Q: The target is the phenylacetate-CoA oxygenase subunit PaaJ from bacteria.

Target sequence: MTKEAIYSILEAVTDPEIPVITIAELGILRDVAIDEAQQTITVYITPTYNGCPATDVIAHTVRKTLEDAGYDKVKVVSLIDPAWTTDWITAEGRQKLLEYGIAPPAESTTDASFLSGKSPVVHCPQCGSDQTELVSRFGSTPCKALYKCNTCHEPFDYFKCH

Starting binder: SRRKRIYERFMKRLIRKVRNPEIKRILKRMFKEQLRNADEEVKEHGIDEEDLRLLLESQAIMRKRFAERYGDLKGFDVKRFFKELLERLQ

A: All the structures and binding effects discussed here are computed, not measured.

Q: Is the binder's E33Q variant predicted to bind better?

A: No, it is predicted to be worse. E33, in the binder's second helix, hydrogen-bonds to the target's Y49 and packs against Y49 and P142. Glutamine keeps the hydrogen bond and the P142 contact but loses the packing on Y49. The charged carboxylate may be a better partner for the tyrosine than a neutral amide.

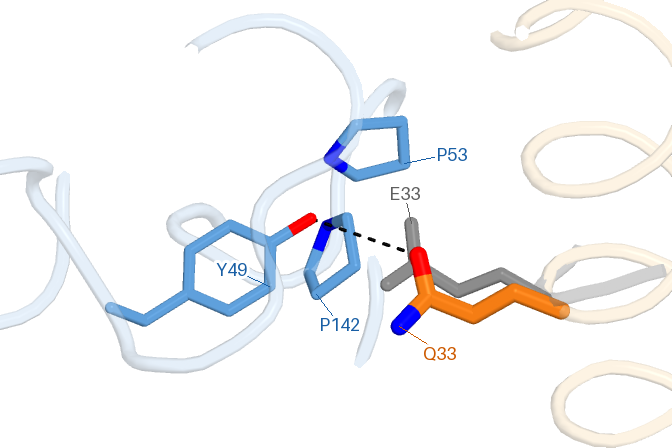
E33Q beside the target's Y49, P53 and P142, with the old side chain in gray, the new one in orange and target residues in blue. Dashes in these pictures mark polar contacts in a single prediction; the text counts only contacts that most of the models share.

Q: What verdict do the predictions give E33Q+Q59S?

A: Very unfavourable; predicted binding falls far below the start. Q59, in the binder's third helix, only grazes the target's G139 and S140. Since E33Q alone costs less, shortening Q59 seems to add to the damage, but the complex cannot be modelled reliably enough to show how.

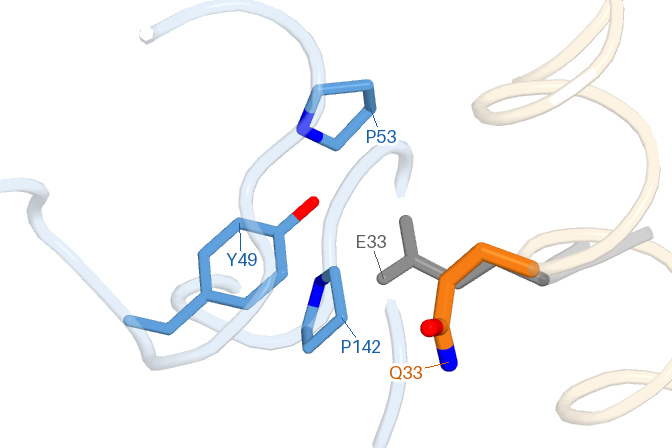
E33Q with the target's Y49, P53 and P142.

Q: If I introduce R25A, does predicted binding go down?

A: Yes, it drops sharply. R25, in the second helix, forms a salt bridge with the target's D56, which alanine cannot replace. The binder's R29 and R69 also lose hydrogen bonds to the target backbone, and new contacts elsewhere do not compensate. The arginine probably helps seat the helix against this acidic spot.

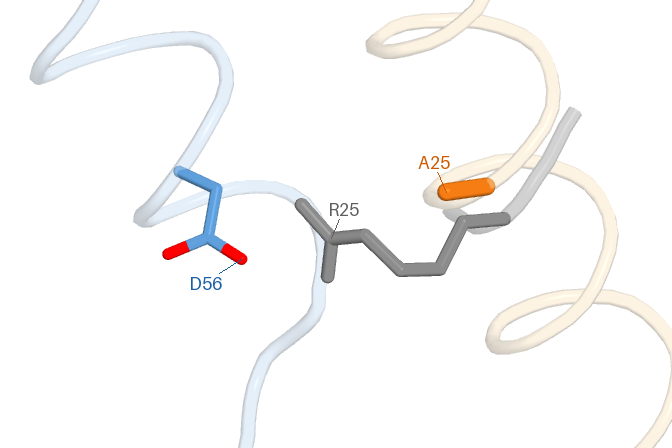
R25A with the target's D56.

Q: Does F66N sacrifice predicted binding strength?

A: Yes, a great deal. F66, in the third helix, rests on the target's P16 and V57. The variant has no dependable pose, but a small polar amide is presumably a poor substitute for an aromatic ring on this nonpolar patch.

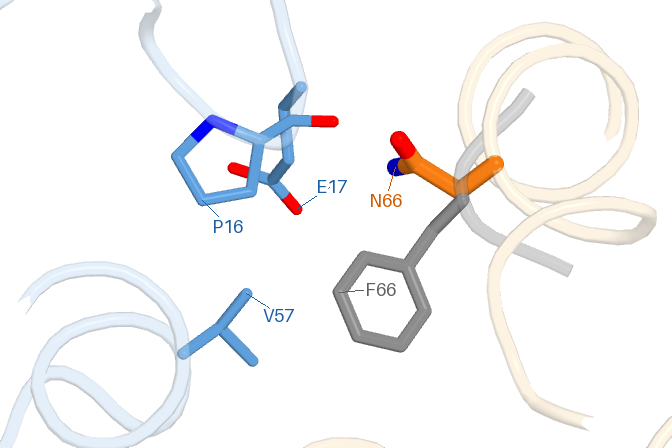
F66N, laid onto the earlier design's pose, with the target's P16, E17 and V57.

Q: Is F66L likely to be harmful to binding?

A: Yes, it is predicted to be harmful. Leucine is hydrophobic, yet it only brushes the target's P16 and V57, and the binder's R25 loses its salt bridge to the target's D56. The patch appears to need the reach and broad face of the ring as well as its nonpolar character.

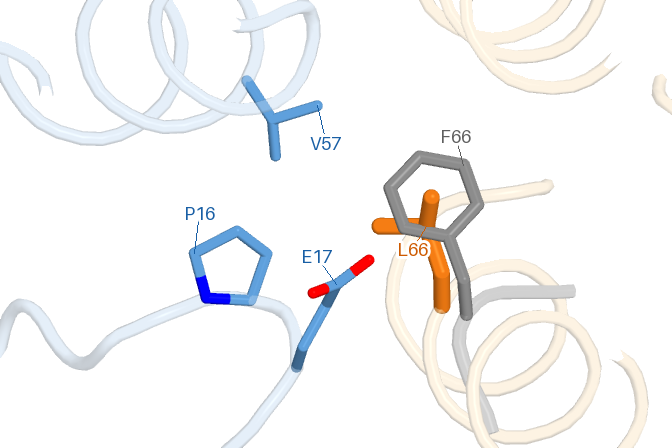
F66L with the target's P16, E17 and V57.

Q: Is R29Y+F66Y predicted to be the better binder?

A: No, it is predicted to be far worse. R29, in the second helix, makes a salt bridge with the target's D56, hydrogen-bonds to the backbone of G51 and packs on P53. Tyrosine keeps only the packing. The binder's Y66 hydrogen-bonds to the target's P16 backbone and packs on P16 and E17, but leaves V57.

The pose shifts, taking the binder's M30 off the target's P53 and A54 and breaking the binder's E33 hydrogen bond to the target's Y49. Either mutation could be responsible.

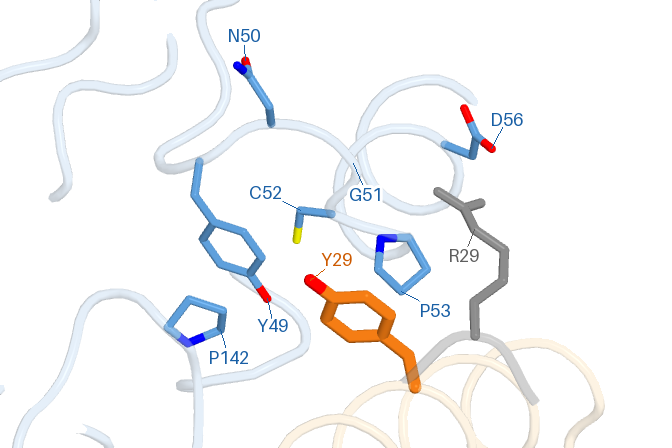
R29Y with nearby target residues, including G51, P53 and D56.

Q: How would you judge I47V+Y70F from the predictions?

A: Strongly unfavourable; computed binding goes far down. I47, in the loop between the binder's second and third helices, lies at the edge of the target's V135, while Y70, in the third helix, packs on the target's P16 and V57. The mutations remove just a methyl group and a hydroxyl, yet no reliable pose emerges. The contacts do not explain so large a loss.

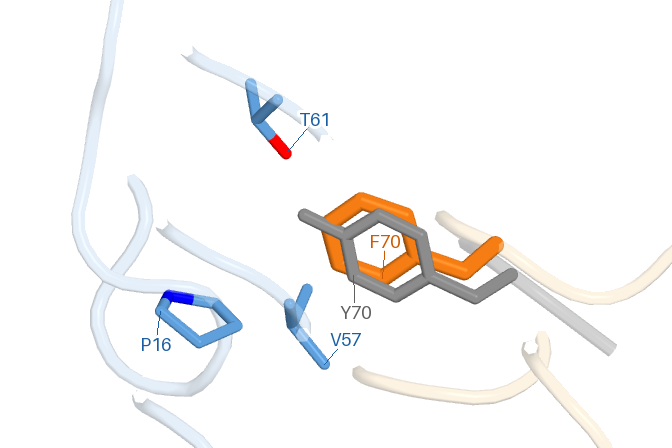
Y70F with the target's P16, V57 and T61.

Q: So if I introduce H45Y, is binding expected to fall?

A: Yes, it is expected to fall steeply. H45, at the end of the second helix, hydrogen-bonds to and packs against the target's R137. A larger rigid ring may not fit there, though the variant's pose is too uncertain to confirm that.

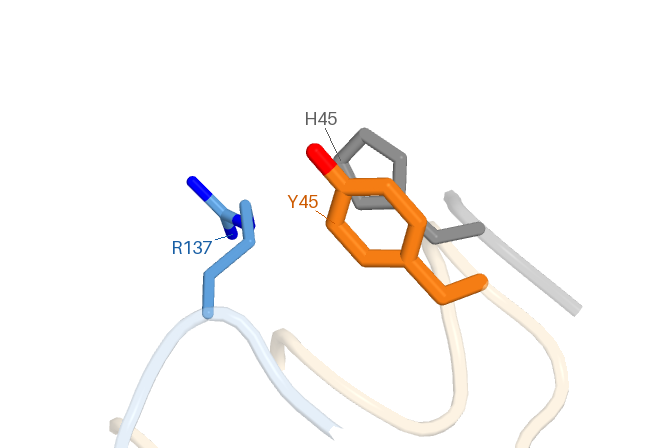
H45Y with the target's R137.

Q: Does E40I give up any predicted strength?

A: No, predicted strength improves. E40, in the second helix, forms a salt bridge with the target's R137 and packs on F138. Isoleucine gives up the bridge and keeps the packing. A hydrophobic side chain plausibly suits the phenylalanine better, and the binder's E41 already offers the target's R137 an acidic partner. E40I is carried forward as the best design so far.

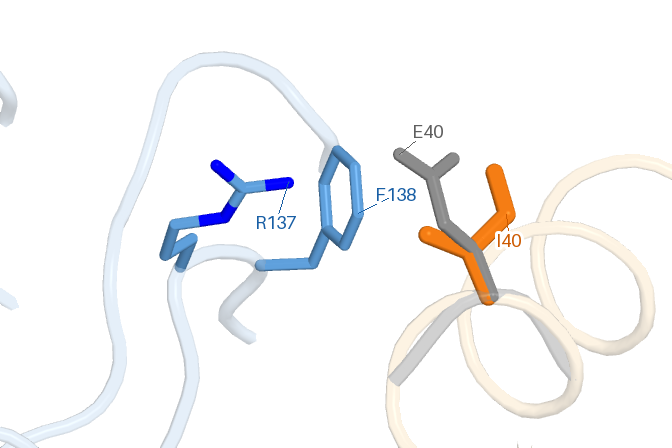
E40I with the target's R137 and F138.

Q: Is adding K32E+Q59T likely to hurt binding?

A: No, it is predicted to be about neutral. Position 32, in the second helix, makes no lasting target contact with either charge, and threonine at 59 skims the target's G139 and S140 much as glutamine does. That peripheral placement may explain the tolerance. Neither mutation is kept.

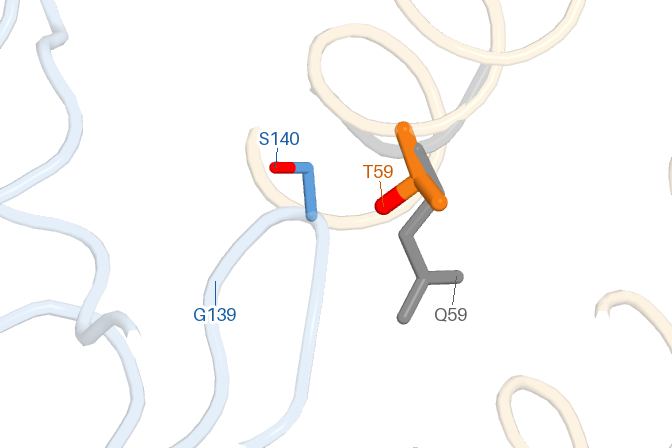
Q59T with the target's G139 and S140.

Q: Is I47M predicted to bind better than the best design so far?

A: No, it is predicted to be worse. Where isoleucine hardly reaches the target's V135, methionine packs on V135 and S136. Nearby, the binder's L55 gains contact with the target's L146 and loses it with G139. The extra packing brings no benefit, perhaps because isoleucine's shape better supports the binder's own loop.

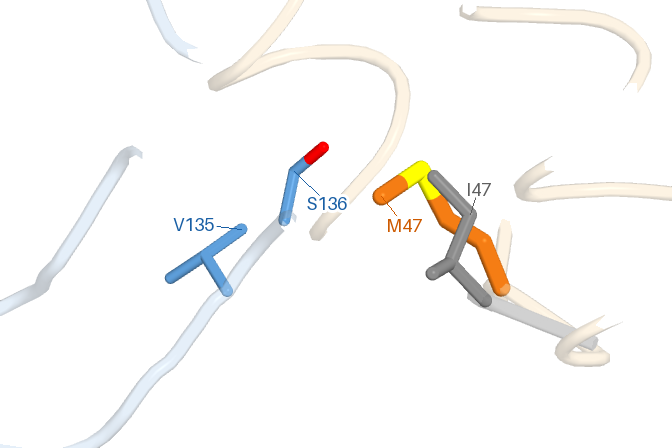
I47M with the target's V135 and S136.

Q: What is the computed verdict on I26M+Q59H?

A: Unfavourable; predicted binding goes down. I26, in the second helix, packs on the target's P53, and methionine extends that to A54 and V57. Histidine at 59 stays marginal, near the target's F138, G139 and S140. Meanwhile the binder's M30 loses the target's A54, and the binder's F66 loses V57. Methionine may be displacing its neighbours, though its effect cannot be separated from the histidine's.

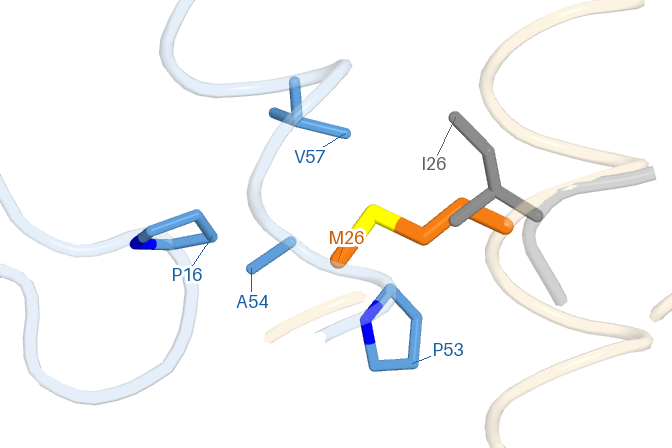
I26M with the target's P16, P53, A54 and V57.

Q: If I introduce H45R+M62D, does modelled binding go down?

A: No, it goes up. In the best design so far, H45 only packs on the target's R137. Arginine keeps that contact and adds a hydrogen bond to the target's V135 backbone. It brings like charges together, but the binder's E44 gains a salt bridge to the target's R137, which may offset the repulsion.

M62, in the third helix, packs on the target's E17 and S140. Aspartate leaves E17, keeps the S140 packing, and gains a hydrogen bond to S140 and a salt bridge to K144, despite sitting near the target's acidic D157. The new polar contacts plausibly outweigh the repulsions, but neither mutation can take sole credit. Both join E40I in the best design so far.

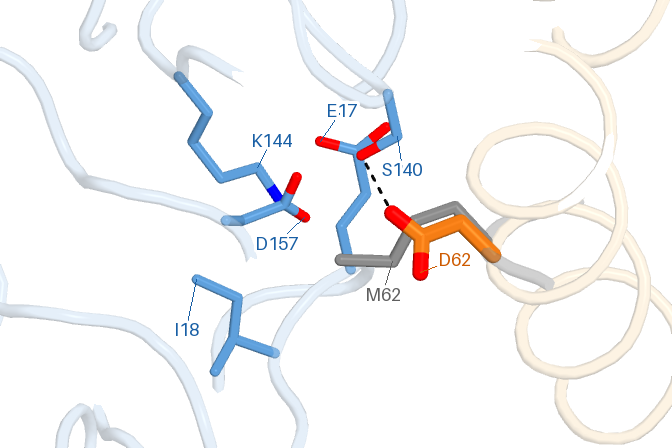
M62D with the target's E17, I18, S140, K144 and D157.

Q: Does I47M+F66I cost predicted binding strength?

A: Yes, heavily. Methionine at 47 packs on the target's S136, in place of the faint V135 contact, and isoleucine at 66 holds the target's P16 but not V57. The binder's I40, S58 and D62 also lose contacts with the target's F138, L146 and K144, respectively. The blame cannot be divided, though the result fits the earlier losses at both positions.

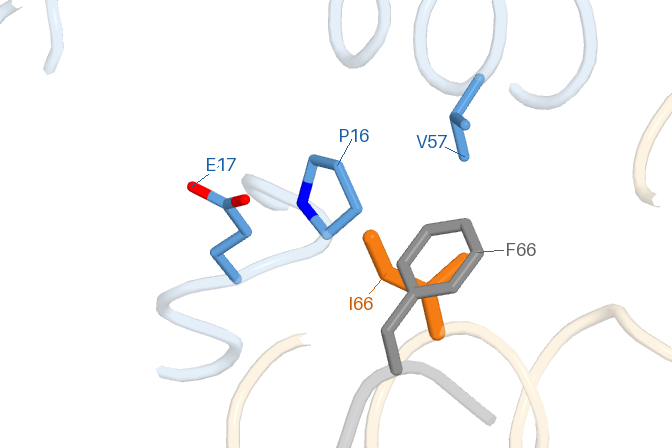
F66I with the target's P16, E17 and V57.

Q: Is R65K expected to harm binding?

A: Yes, it is expected to be very harmful. R65, in the third helix, hydrogen-bonds to the target's Y100 in the starting design but scarcely meets it in the best design so far. Lysine preserves the charge, yet the variant cannot be placed on the target with confidence. So light a contact does not account for the drop.

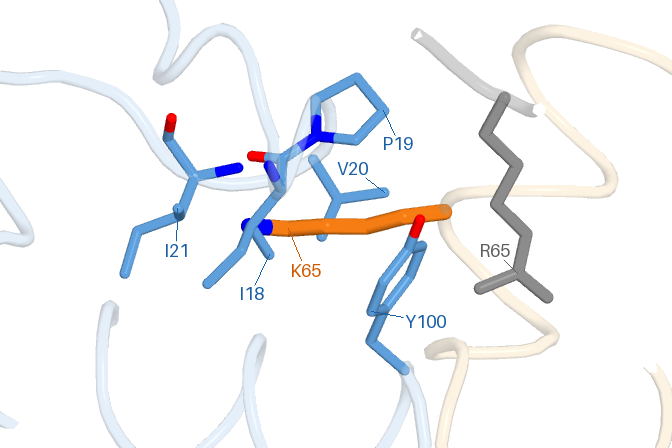
R65K, laid onto the earlier design's pose, with the target's I18, P19, V20, I21 and Y100.

Q: Which design comes out best overall?

A: E40I+H45R+M62D, which is predicted to bind better than the start and has a confidently modelled interface.

Its sequence is: SRRKRIYERFMKRLIRKVRNPEIKRILKRMFKEQLRNADIEVKERGIDEEDLRLLLESQAIDRKRFAERYGDLKGFDVKRFFKELLERLQ

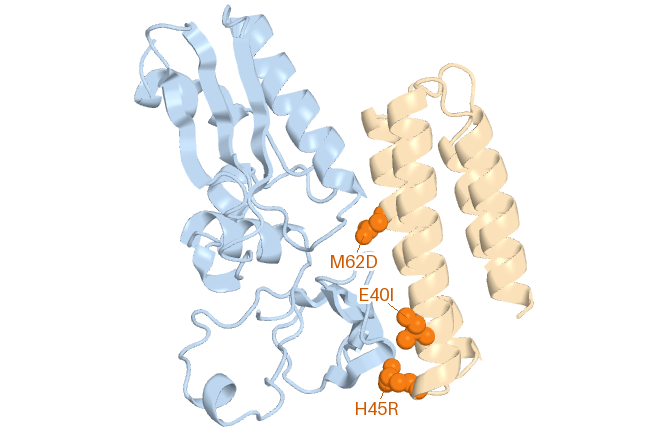
The final complex, with the target in pale blue, the binder in pale orange and side chains that differ from the start as orange spheres.

Q: What does this target want from a binder?

A: The predictions favour nonpolar cover for the target's P16, P53, A54 and V57, supplied by the binder's I26, M30, F66 and Y70, with phenylalanine the best residue tried at 66. They also favour hydrophobic I40 against the target's F138, and the binder's L54 and L55 lie over the target's V135, P155 and L146.

Around these patches, the favoured design matches polar groups. The binder's R29 and R63 meet the target's acidic D56 and E17, while its E41 and E44, D51 and D62 meet the target's basic R137, K148 and K144, respectively. The binder's E33 hydrogen-bonds to the target's Y49, and its R45 and R69 reach the target backbone. R45 and D62 are supported only as a pair.

The predictions argue against smaller side chains at binder position 66, glutamine at 33, tyrosine at 45 and methionine at 47. They also favour keeping the binder's R25 and R65, although neither makes a firm contact in the final model. On this target, a conservative swap can be costly, and added contact alone does not ensure better predicted binding.